Side-chain swaps in an antibody Fv directed at a bacterial four-helix bundle protein

The site on this bacterial four-helix bundle protein is almost entirely helical, with acidic, basic and amide side chains interspersed among small nonpolar patches. A binder must cover those patches while accommodating the polar groups it displaces from water. The binding labels given here come from evaluating predicted interfaces, so structures and outcomes alike are computed, not measured.

Target sequence: MSGPDPPIAGPIHSYRDLRVWQQAMTLAEACYRITRQFPKEELYGMTSQIRRAAASVPANIAEGRGRESRGEYIQFLRVAQGSLKELETHLILSHRITLTSVENVEPLLTQCEAVGKMLRALIRSLESGRK

Starting Fv sequence: VH: EVQLQQSGPELVKPGASVKMSCKASGYDFLFSLMHWVKQKPGQGLEWIGYIGPEDGKTKYNEKFKGKATLTSDKSSSTAYMELSSLTSEDSAVYYCARTYLGPYWGQGTLVTVSA VL: DIVMTQSPATLSVTPGDRVSLSCRASQSISLYVHWYRQKSHESPRLLIKYATVLESGIPSRFSGSGSGSDFTLSINSVEPEDVGVYYCQNVFEAPFTFGSGTKLEIK

Computed backbone of the complex, before any changes:
């Protein structure tokens, strides 16, 4: 199905039909792939932090989609935004402390930007439907 | 504001080399990969390769290995592409581009190889 | 190398028509495709990132769909300004190959 994600209402739909969730899952997969290259001593450090933040983005989108009110849905989408910014920060830091190179990080940050645009668009759509 | 300003058109003879530039402003040049793309007149787009300006690491499309050489100068925020052993097949517009924090393309550099 | 196959090569339409442009990758590339429009004498302009994410400033009549190896760019009501050549690009792995393009014309 093409087109923007539905804001609210109508029959209950699986969060898995949301484009922003699908994009966030693809981003999380990419983060898992890149962090396999990190040193083993980072398993409980930066690797864990990146993977946790990356997985949290789609998890919060799914949580929000499951809530009964538009306000709660928006709140979870804003938490997803926060997790996305945390992820961006960890990726930038990984480059700065030489855990990885710009050729690995820049594509991930570009994906983060794409997911961020989708989240903002969805939140704006939900807000324009409020009174 | 982010800008990618490319050098002007080049008219060159077969067998020669040409070096073109792409000057970046309005963002952190060192953090972003610079891509290069070829477009022959009336034809489609071909990805040439990229360079990471911070560390100078490159990746090339196999078709362009030996033809194109990508370099950069950190102090002037400028990426360069040199084309060697020019033939008429190299006559094209060449673009520099980056995608992080928005899609930015240079205006293109026209290279014309003529005897 | 991943081959991106676009069809049709040329599409002639009337303003207001809904159109769909096809792009097929020679292997699965998940959502890793970008779409561009290039007008005469201009640089390419990014329309869609990652198969479905509309770029800022691009009209909502444009949309993208598909995953895996089959991708579609749709314009739900073509306007005269939409003439140009549309390219899909593999962004899954280098070389980041482009399709041969679909030329969109107005009758």
């Amino acid at each position: 199905m093409s087109g923007p994600d539905p804001p609210i209402a109508g029959p209950i739909h699986s969060y898995r039909d949301l484009r922003v969730w699908q994009q966030a899952m693809t981003l999380a997969e990419a983060c898992y792939r890149i962090t396999r290259q990190f040193p083993k001593e980072e398993l409980y450090g930066m690797t864990s932090q990146i993977r946790r933040a990356a997985a949290s983005v789609p998890a919060n989108i799914a949580e929000g989609r499951g809530r009964e009110s538009r306000g709660e849905y928006i709140q979870f989408l804003r938490v997803a935004q926060g997790s996305l910014k945390e992820l961006e920060t960890h990726l930038i830091l990984s480059h700065r402390i030489t855990l990885t190179s710009v050729e690995n990080v820049e594509p991930l940050l570009t994906q983060c930007e794409a997911v961020g645009k989708m989240l903002r668009a969805l939140i704006r759509s939900l807000e324009s439907g409020r009174k | 504001e982010v800008q990618l300003q490319q050098s002007g058109p080049e008219l060159v003879k077969p067998g020669a080399s040409v070096k073109m530039s792409c000057k970046a402003s309005g963002y952190d040049f060192l953090f972003s990969l610079m891509h290069w793309v070829k477009q022959k007149p009336g034809q489609g787009l071909e990805w040439i390769g990229y360079i990471g300006p911070e560390d100078g690491k490159t990746k090339y499309n196999e078709k362009f290995k030996g033809k194109a050489t990508l370099t950069s100068d950190k102090s002037s925020s400028t990426a360069y592409m040199e084309l060697s052993s020019l033939t008429s097949e190299d006559s094209a517009v060449y673009y520099c581009a980056r995608t992080y924090l928005g899609p930015y393309w240079g205006q293109g550099t026209l290279v014309t190889v003529s005897a | 190398d991943i081959v991106m196959t676009q069809s049709p090569a040329t599409l002639s339409v009337t303003p207001g028509d809904r159109v769909s442009l096809s792009c097929r990758a020679s292997q699965s590339i998940s959502l890793y495709v970008h779409w561009y429009r290039q007008k005469s004498h201009e640089s390419p302009r990014l329309l869609i990132k990652y198969a479905t994410v509309l770029e800022s400033g691009i009209p909502s009549r444009f949309s993208g769909s598909g995953s895996g190896s089959d991708f579609t760019l749709s314009i739900n009501s073509v306007e005269p300004e939409d003439v140009g050549v549309y390219y899909c690009q593999n962004v899954f792995e280098a070389p980041f190959t482009f399709g041969s393009g679909t030329k969109l014309e107005i009758k």

The prefixes H: and L: mark the binder's heavy and light chains, each numbered sequentially, and unprefixed residues belong to the target. Each design is built on the reference, the best design so far, which is initially the starting Fv.

The first design swaps L to F at position H:33 in CDR-H1 and K to R at framework position L:49. The leucine rests against E103 and E106, hydrogen bonding to E106 through its backbone, and the lysine forms a salt bridge with E113. The model suggests that these swaps leave affinity far lower than before. No reliable binding mode emerges. Arginine preserves the charge, so the bulkier ring is a plausible but unproven cause.

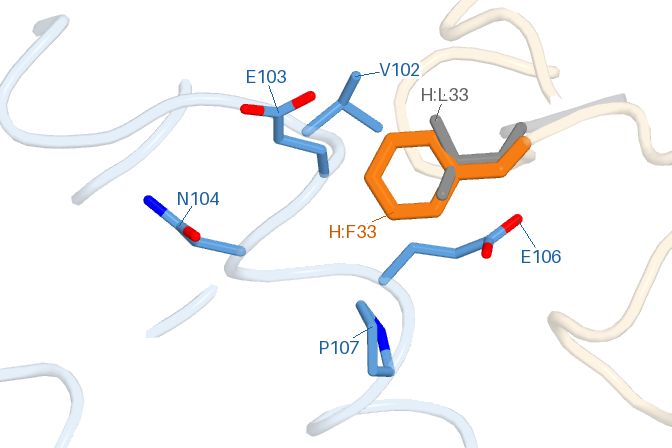
L to F at position H:33, overlaid on the earlier pose near V102, E103 and E106, with the old side chain gray, the new one orange and target residues blue. These views use one predicted model apiece and draw its polar contacts as dashes; the text follows the consensus of the predictions, so the two can differ.

The next design swaps F to L at position H:31 and Y to E at position H:50 in CDR-H2. The phenylalanine covers H95, V102, V105 and L109, while the tyrosine lies against E103 and hydrogen bonds to it. Carrying these swaps, the Fv is probably a much weaker binder than the reference. Its placement is uncertain, but a carboxylate beside E103 would likely be repelled.

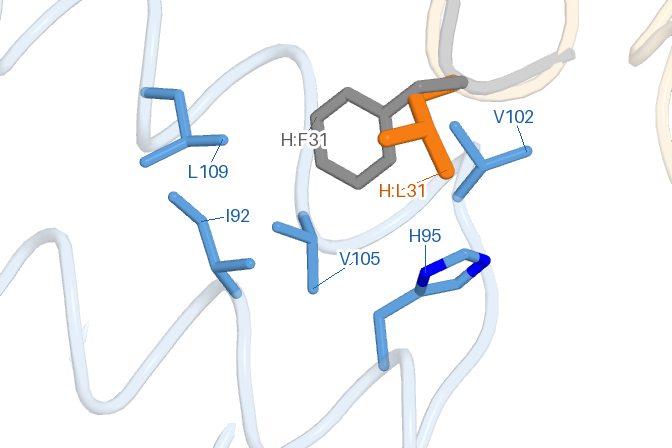
F to L at position H:31, overlaid on the earlier pose near H95, V102, V105 and L109.

In CDR-L2, T to E at position L:52 is paired with S to D at position L:56. The threonine contacts R19 and hydrogen bonds to Q23, and the serine only grazes K117. Swapping in both is predicted to give a stronger binder, which becomes the reference. L:E52 keeps the threonine's contacts and adds a salt bridge with R19, while L:D56 forms one with K117. Charge complementarity probably explains the gain, though neither swap is isolated.

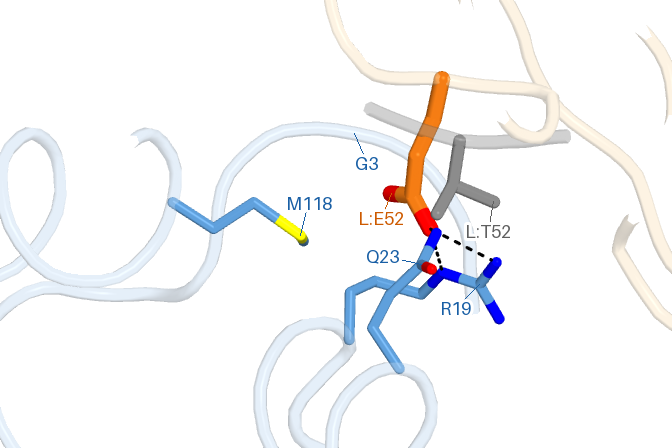
T to E at position L:52, with R19, Q23 and M118.

S to T at position H:32 comes with Y to M at position L:50 in CDR-L2. The serine hydrogen bonds to E106. The tyrosine spans T110, Q111 and A114, hydrogen bonding to the backbone of P107 and, through its own backbone, to Q23. In predicted binding, this variant is impaired. The threonine loses the E106 bond, and the methionine gives up P107 and T110, perhaps because a flexible chain covers the helix less well than a ring.

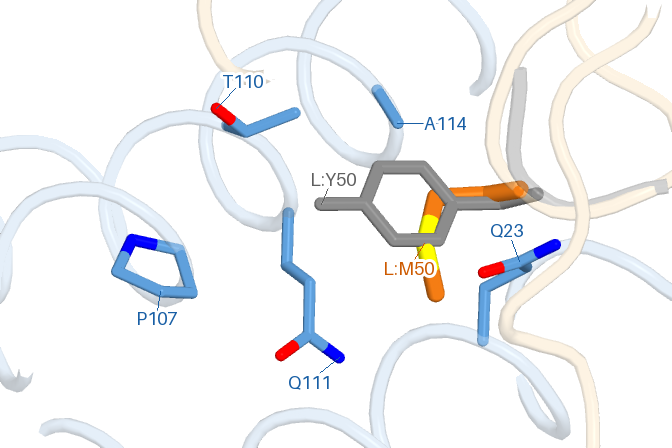
Y to M at position L:50, with Q23, P107, T110, Q111 and A114.

Another design swaps L to E at position H:33, Y to F at position H:50, E to D at position L:52 and V to A at position L:53. The original heavy-chain residues both meet E103, the glutamate pairs with R19, and the valine contacts A114, K117 and M118. The model suggests that affinity falls far below that of the reference. No dependable pose results. Placing an acid near E103 and E106 could be costly, as could removing the hydroxyl and shortening the light-chain side chains.

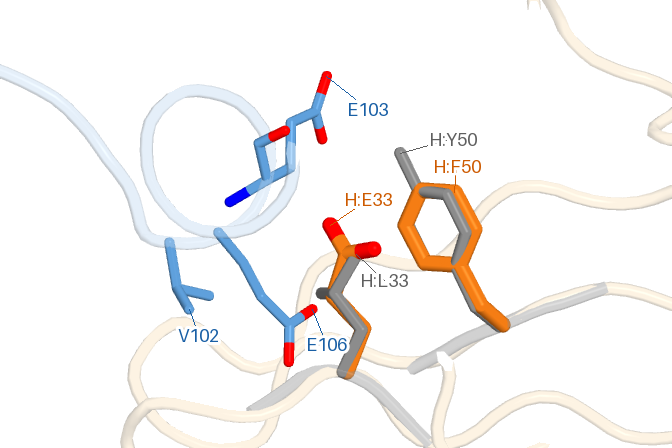
L to E at position H:33 and Y to F at position H:50, overlaid on the earlier pose near V102, E103 and E106.

F to W at position H:31 is combined with L to F at position L:31, Y to L at position L:32 and K to P at position L:49. H:F31 meets H95, V105 and L109, and L:K49 brushes T110 and E113. In CDR-L1, L:L31 contacts Q23, while L:Y32 lies against T26 and hydrogen bonds to Q111. With these swaps, the Fv probably binds much more weakly. The complex is too uncertain to assign contacts, although leucine cannot supply the tyrosine's hydrogen bond and proline may distort the framework.

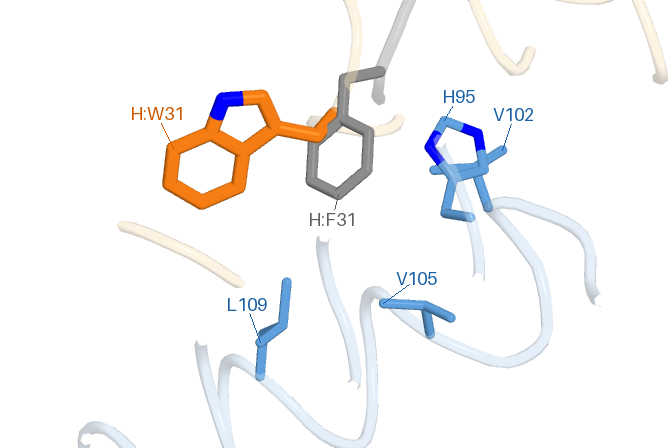
F to W at position H:31, with H95, V102, V105 and L109.

The following design swaps S to A at position H:32 and G to N at position H:52 in CDR-H2. The serine hydrogen bonds to E106, whereas the glycine has no consistent contact. These swaps are expected to strengthen binding, and the design becomes the reference. Alanine forfeits the E106 bond, but asparagine reaches V102 and hydrogen bonds to E103, and H:L101 gains contact with E113. A neutral donor beside the acidic E103 plausibly outweighs the loss.

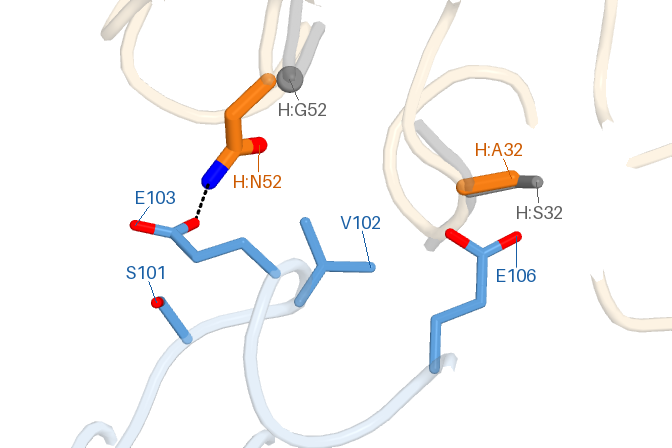
S to A at position H:32 and G to N at position H:52, with V102, E103 and E106.

A to S at position H:32 then accompanies T to L at position H:99 in CDR-H3, K to Q at position L:49 and L to P at position L:54. The alanine skims V102 and E106, the threonine has no stable contact, and the leucine grazes K117. The lysine here touches T110 and pairs with E113, but also sits near the like-charged K117. Modelled binding is improved, and all these swaps enter the reference. The serine restores the E106 bond, while the glutamine drops both the salt bridge and the repulsion. Either swap may help, and contacts reveal no role for H:L99 or L:P54.

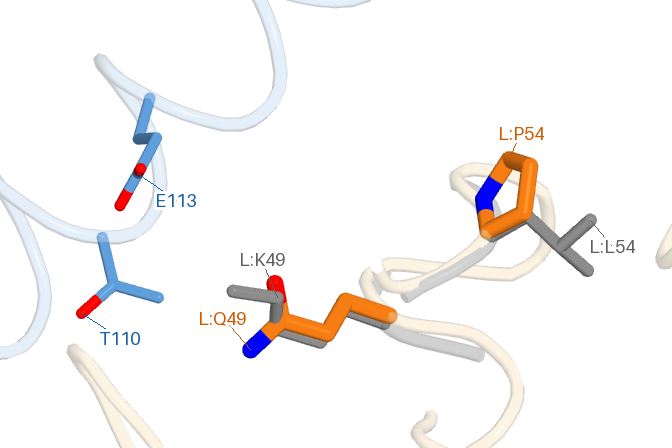
K to Q at position L:49 and L to P at position L:54, with T110 and E113.

Y to T at position L:32 is joined by Y to L at position L:50. These tyrosines both contact Q111, the former also reaching T26 and the latter P107, T110 and A114. The model suggests that the pair leaves affinity much lower. The threonine makes no lasting contact, and the leucine loses P107 and A114. The smaller side chains apparently leave the middle of the site poorly covered.

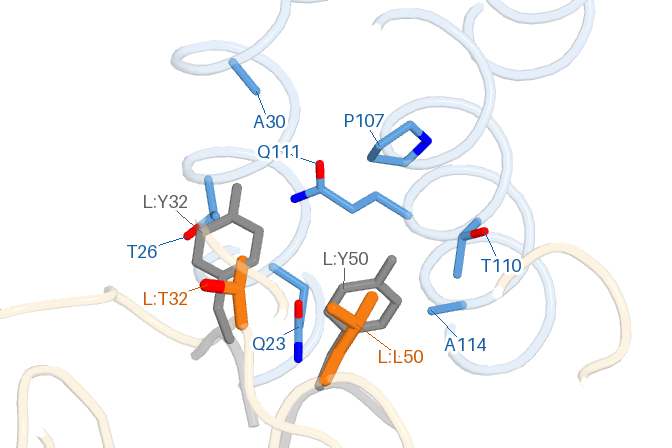
Y to T at position L:32 and Y to L at position L:50, with T26, P107, T110, Q111 and A114.

The next design swaps L to K at position H:33, Y to L at position L:50, P to Y at position L:54 and D to Y at position L:56. H:L33 contacts V102, E103 and E106, L:Y50 covers T110, Q111 and A114, L:P54 skims K117, and L:D56 pairs with that lysine. So altered, the Fv is probably a far weaker binder. It cannot be placed with confidence, and the combined loss of nonpolar packing and a salt bridge may be responsible.

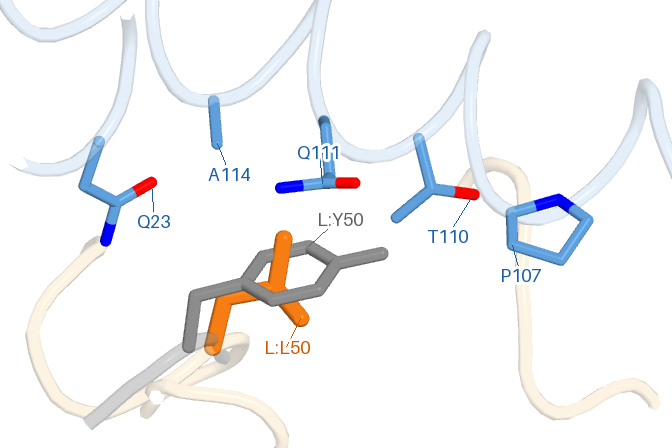
Y to L at position L:50, with Q23, P107, T110, Q111 and A114.

L to F at position H:33 recurs with N to R at position H:52, Y to H at position H:100 in CDR-H3 and Y to M at position L:32. The leucine and asparagine both meet V102 and E103, H:Y100 lies along E106, P107 and T110, and L:Y32 contacts T26 and Q111. Swapping in this set is predicted to weaken binding greatly. No convincing pose is found. Larger side chains may crowd V102 and E103, but no single cause can be separated.

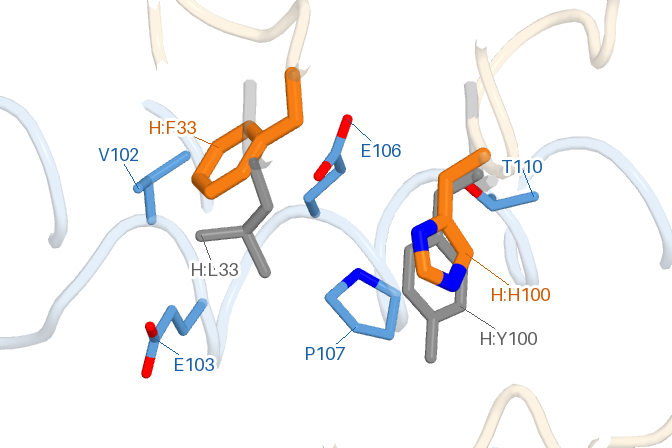
L to F at position H:33 and Y to H at position H:100, with V102, E103, E106, P107 and T110.

V to F at position L:53 is paired with D to S at position L:56. The valine sits against A114, K117 and M118, and the aspartate forms a salt bridge with K117. In computed binding, the variant is severely impaired. The phenylalanine newly reaches Q23 and V115 but leaves K117, L:Y50 loses A114, and the serine offers K117 only a hydrogen bond. The ring may disturb neighboring packing, compounding the loss of charge.

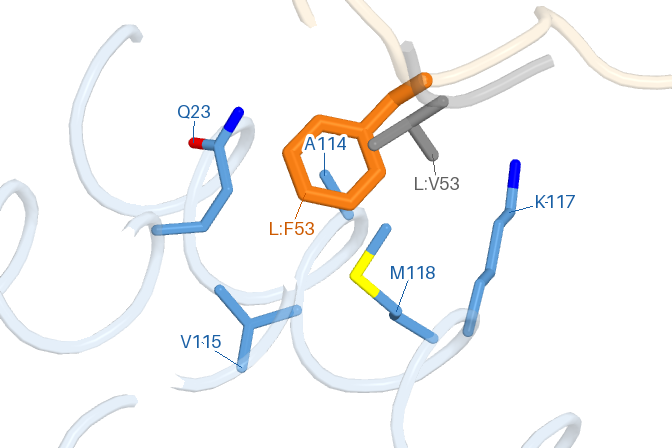
V to F at position L:53, with Q23, A114, V115, K117 and M118.

F to N at position H:31 comes with E to Q at position L:52. The phenylalanine now contacts only H95, while the glutamate pairs with R19 and hydrogen bonds to Q23. The model suggests that affinity stays about where it was, and the reference is kept. The asparagine makes only marginal contact. The glutamine loses the salt bridge but hydrogen bonds to Q22 as well as Q23, and the L:G64 backbone bonds to R19, which may compensate.

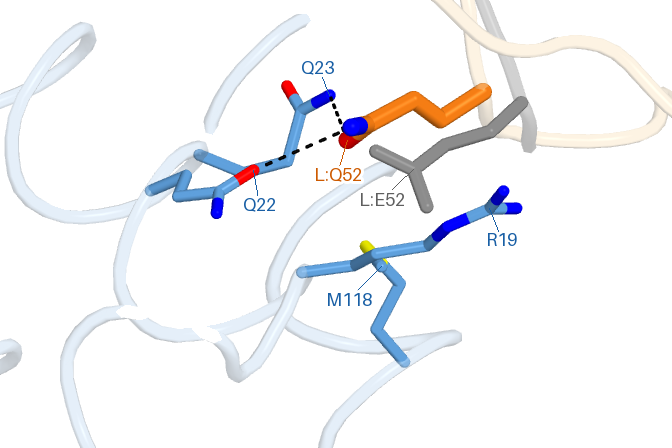
E to Q at position L:52, with R19, Q22 and Q23.

Another design swaps Y to F at position H:100, Y to Q at position L:50, E to Q at position L:52 and E to F at position L:55. Both tyrosines contact P107 and T110, and the glutamates pair with R19 and K117, respectively. Carrying these swaps, the Fv is probably a weaker binder than the reference. H:F100 loses T110, L:Q50 retains only its backbone bond to Q23, and both salt bridges disappear. Since L:Q52 is tolerated in the preceding design, the other swaps are likelier causes.

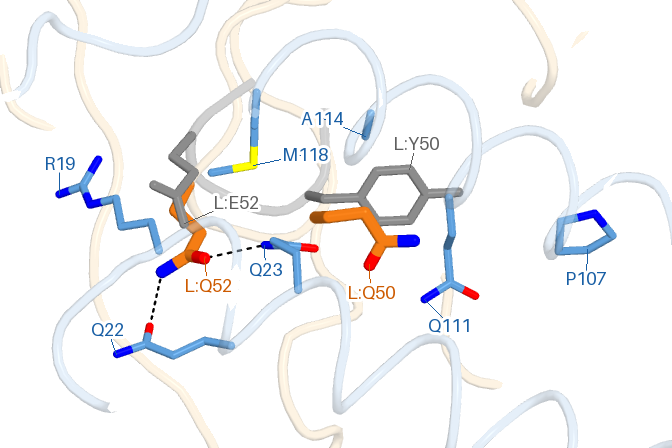
Y to Q at position L:50 and E to Q at position L:52, with R19, Q22, Q23, Q111 and A114.

Y to H at position H:100 is combined with Y to F at position L:50. The heavy-chain tyrosine contacts E106, P107 and T110, and the light-chain one covers T110, Q111 and A114 while hydrogen bonding to the P107 backbone. These swaps are expected to give an about equally good binder, so the reference stands. The histidine keeps E106 and P107, and the phenylalanine preserves the packing without the P107 bond. The ring at L:50 therefore seems to matter more than its hydroxyl.

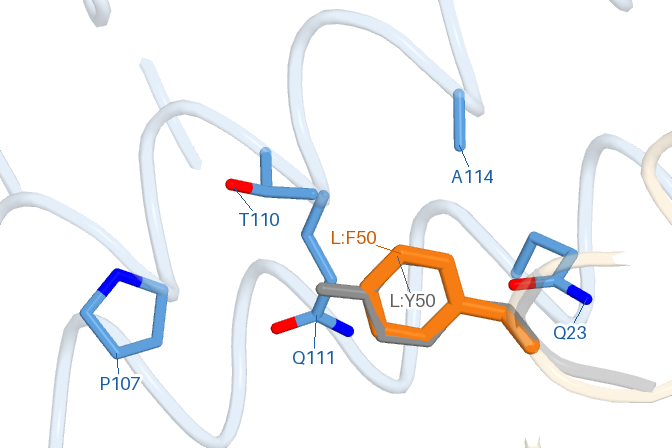
Y to F at position L:50, with Q23, P107, T110, Q111 and A114.

Y to D at position L:50 accompanies D to H at position L:56, replacing the ring over T110, Q111 and A114 and a salt-bridge partner of K117. Predicted binding is greatly impaired. L:D50 keeps only the backbone bond to Q23, the histidine scarcely reaches K117, and L:V53 also loses that lysine. Lost aromatic coverage and lost charge pairing probably both contribute.

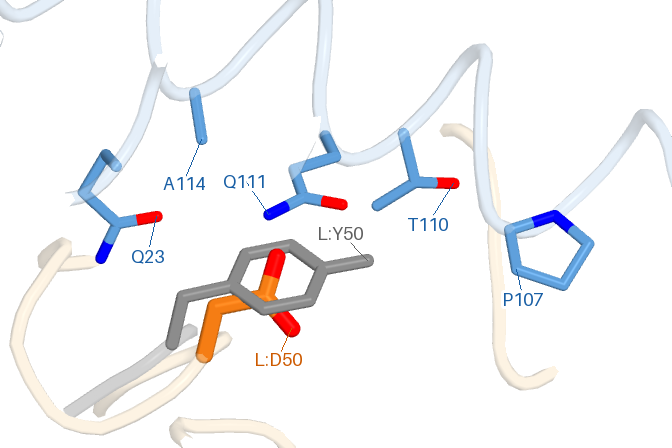
Y to D at position L:50, with Q23, P107, T110, Q111 and A114.

The best design overall is the eighth, which has a confidently modelled interface and is predicted to bind far better than the starting Fv. It differs from the start by H:N52, H:L99, L:Q49, L:E52, L:P54 and L:D56.

Final Fv sequence: VH: EVQLQQSGPELVKPGASVKMSCKASGYDFLFSLMHWVKQKPGQGLEWIGYINPEDGKTKYNEKFKGKATLTSDKSSSTAYMELSSLTSEDSAVYYCARLYLGPYWGQGTLVTVSA VL: DIVMTQSPATLSVTPGDRVSLSCRASQSISLYVHWYRQKSHESPRLLIQYAEVPEDGIPSRFSGSGSGSDFTLSINSVEPEDVGVYYCQNVFEAPFTFGSGTKLEIK

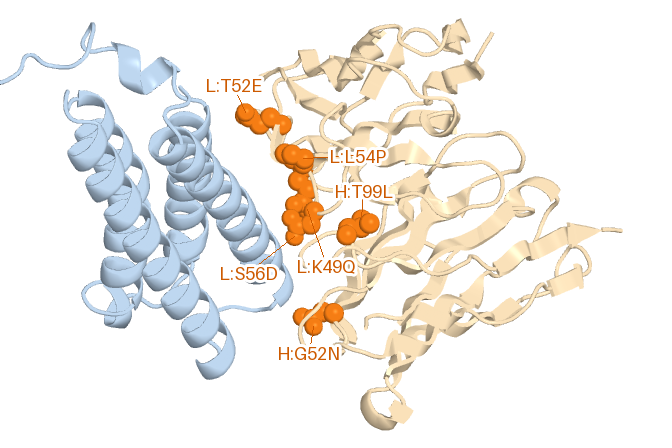
The final complex, with the target pale blue, the binder pale orange and side chains that differ from the start as orange spheres.

Although swaps come in groups and individual roles remain inferences, the predictions favor an aromatic center with polar flanks matched to the target's charges. L:50 suits tyrosine or phenylalanine over T110, Q111 and A114, supported by L:Y32 at T26 and Q111 and a ring at H:100 along E106 and P107. Around V102, E103 and E106, they favor leucine at H:33 and neutral donors such as H:S32, H:Y50 and H:N52. Near K117 they favor acids at L:55 and L:56 and a compact valine at L:53, while L:52 accepts glutamate or glutamine beside R19 and Q23. The predictions argue against nonaromatic residues at L:50 or L:32, charge or added bulk at H:33, an acid at H:50, and a large ring at L:53.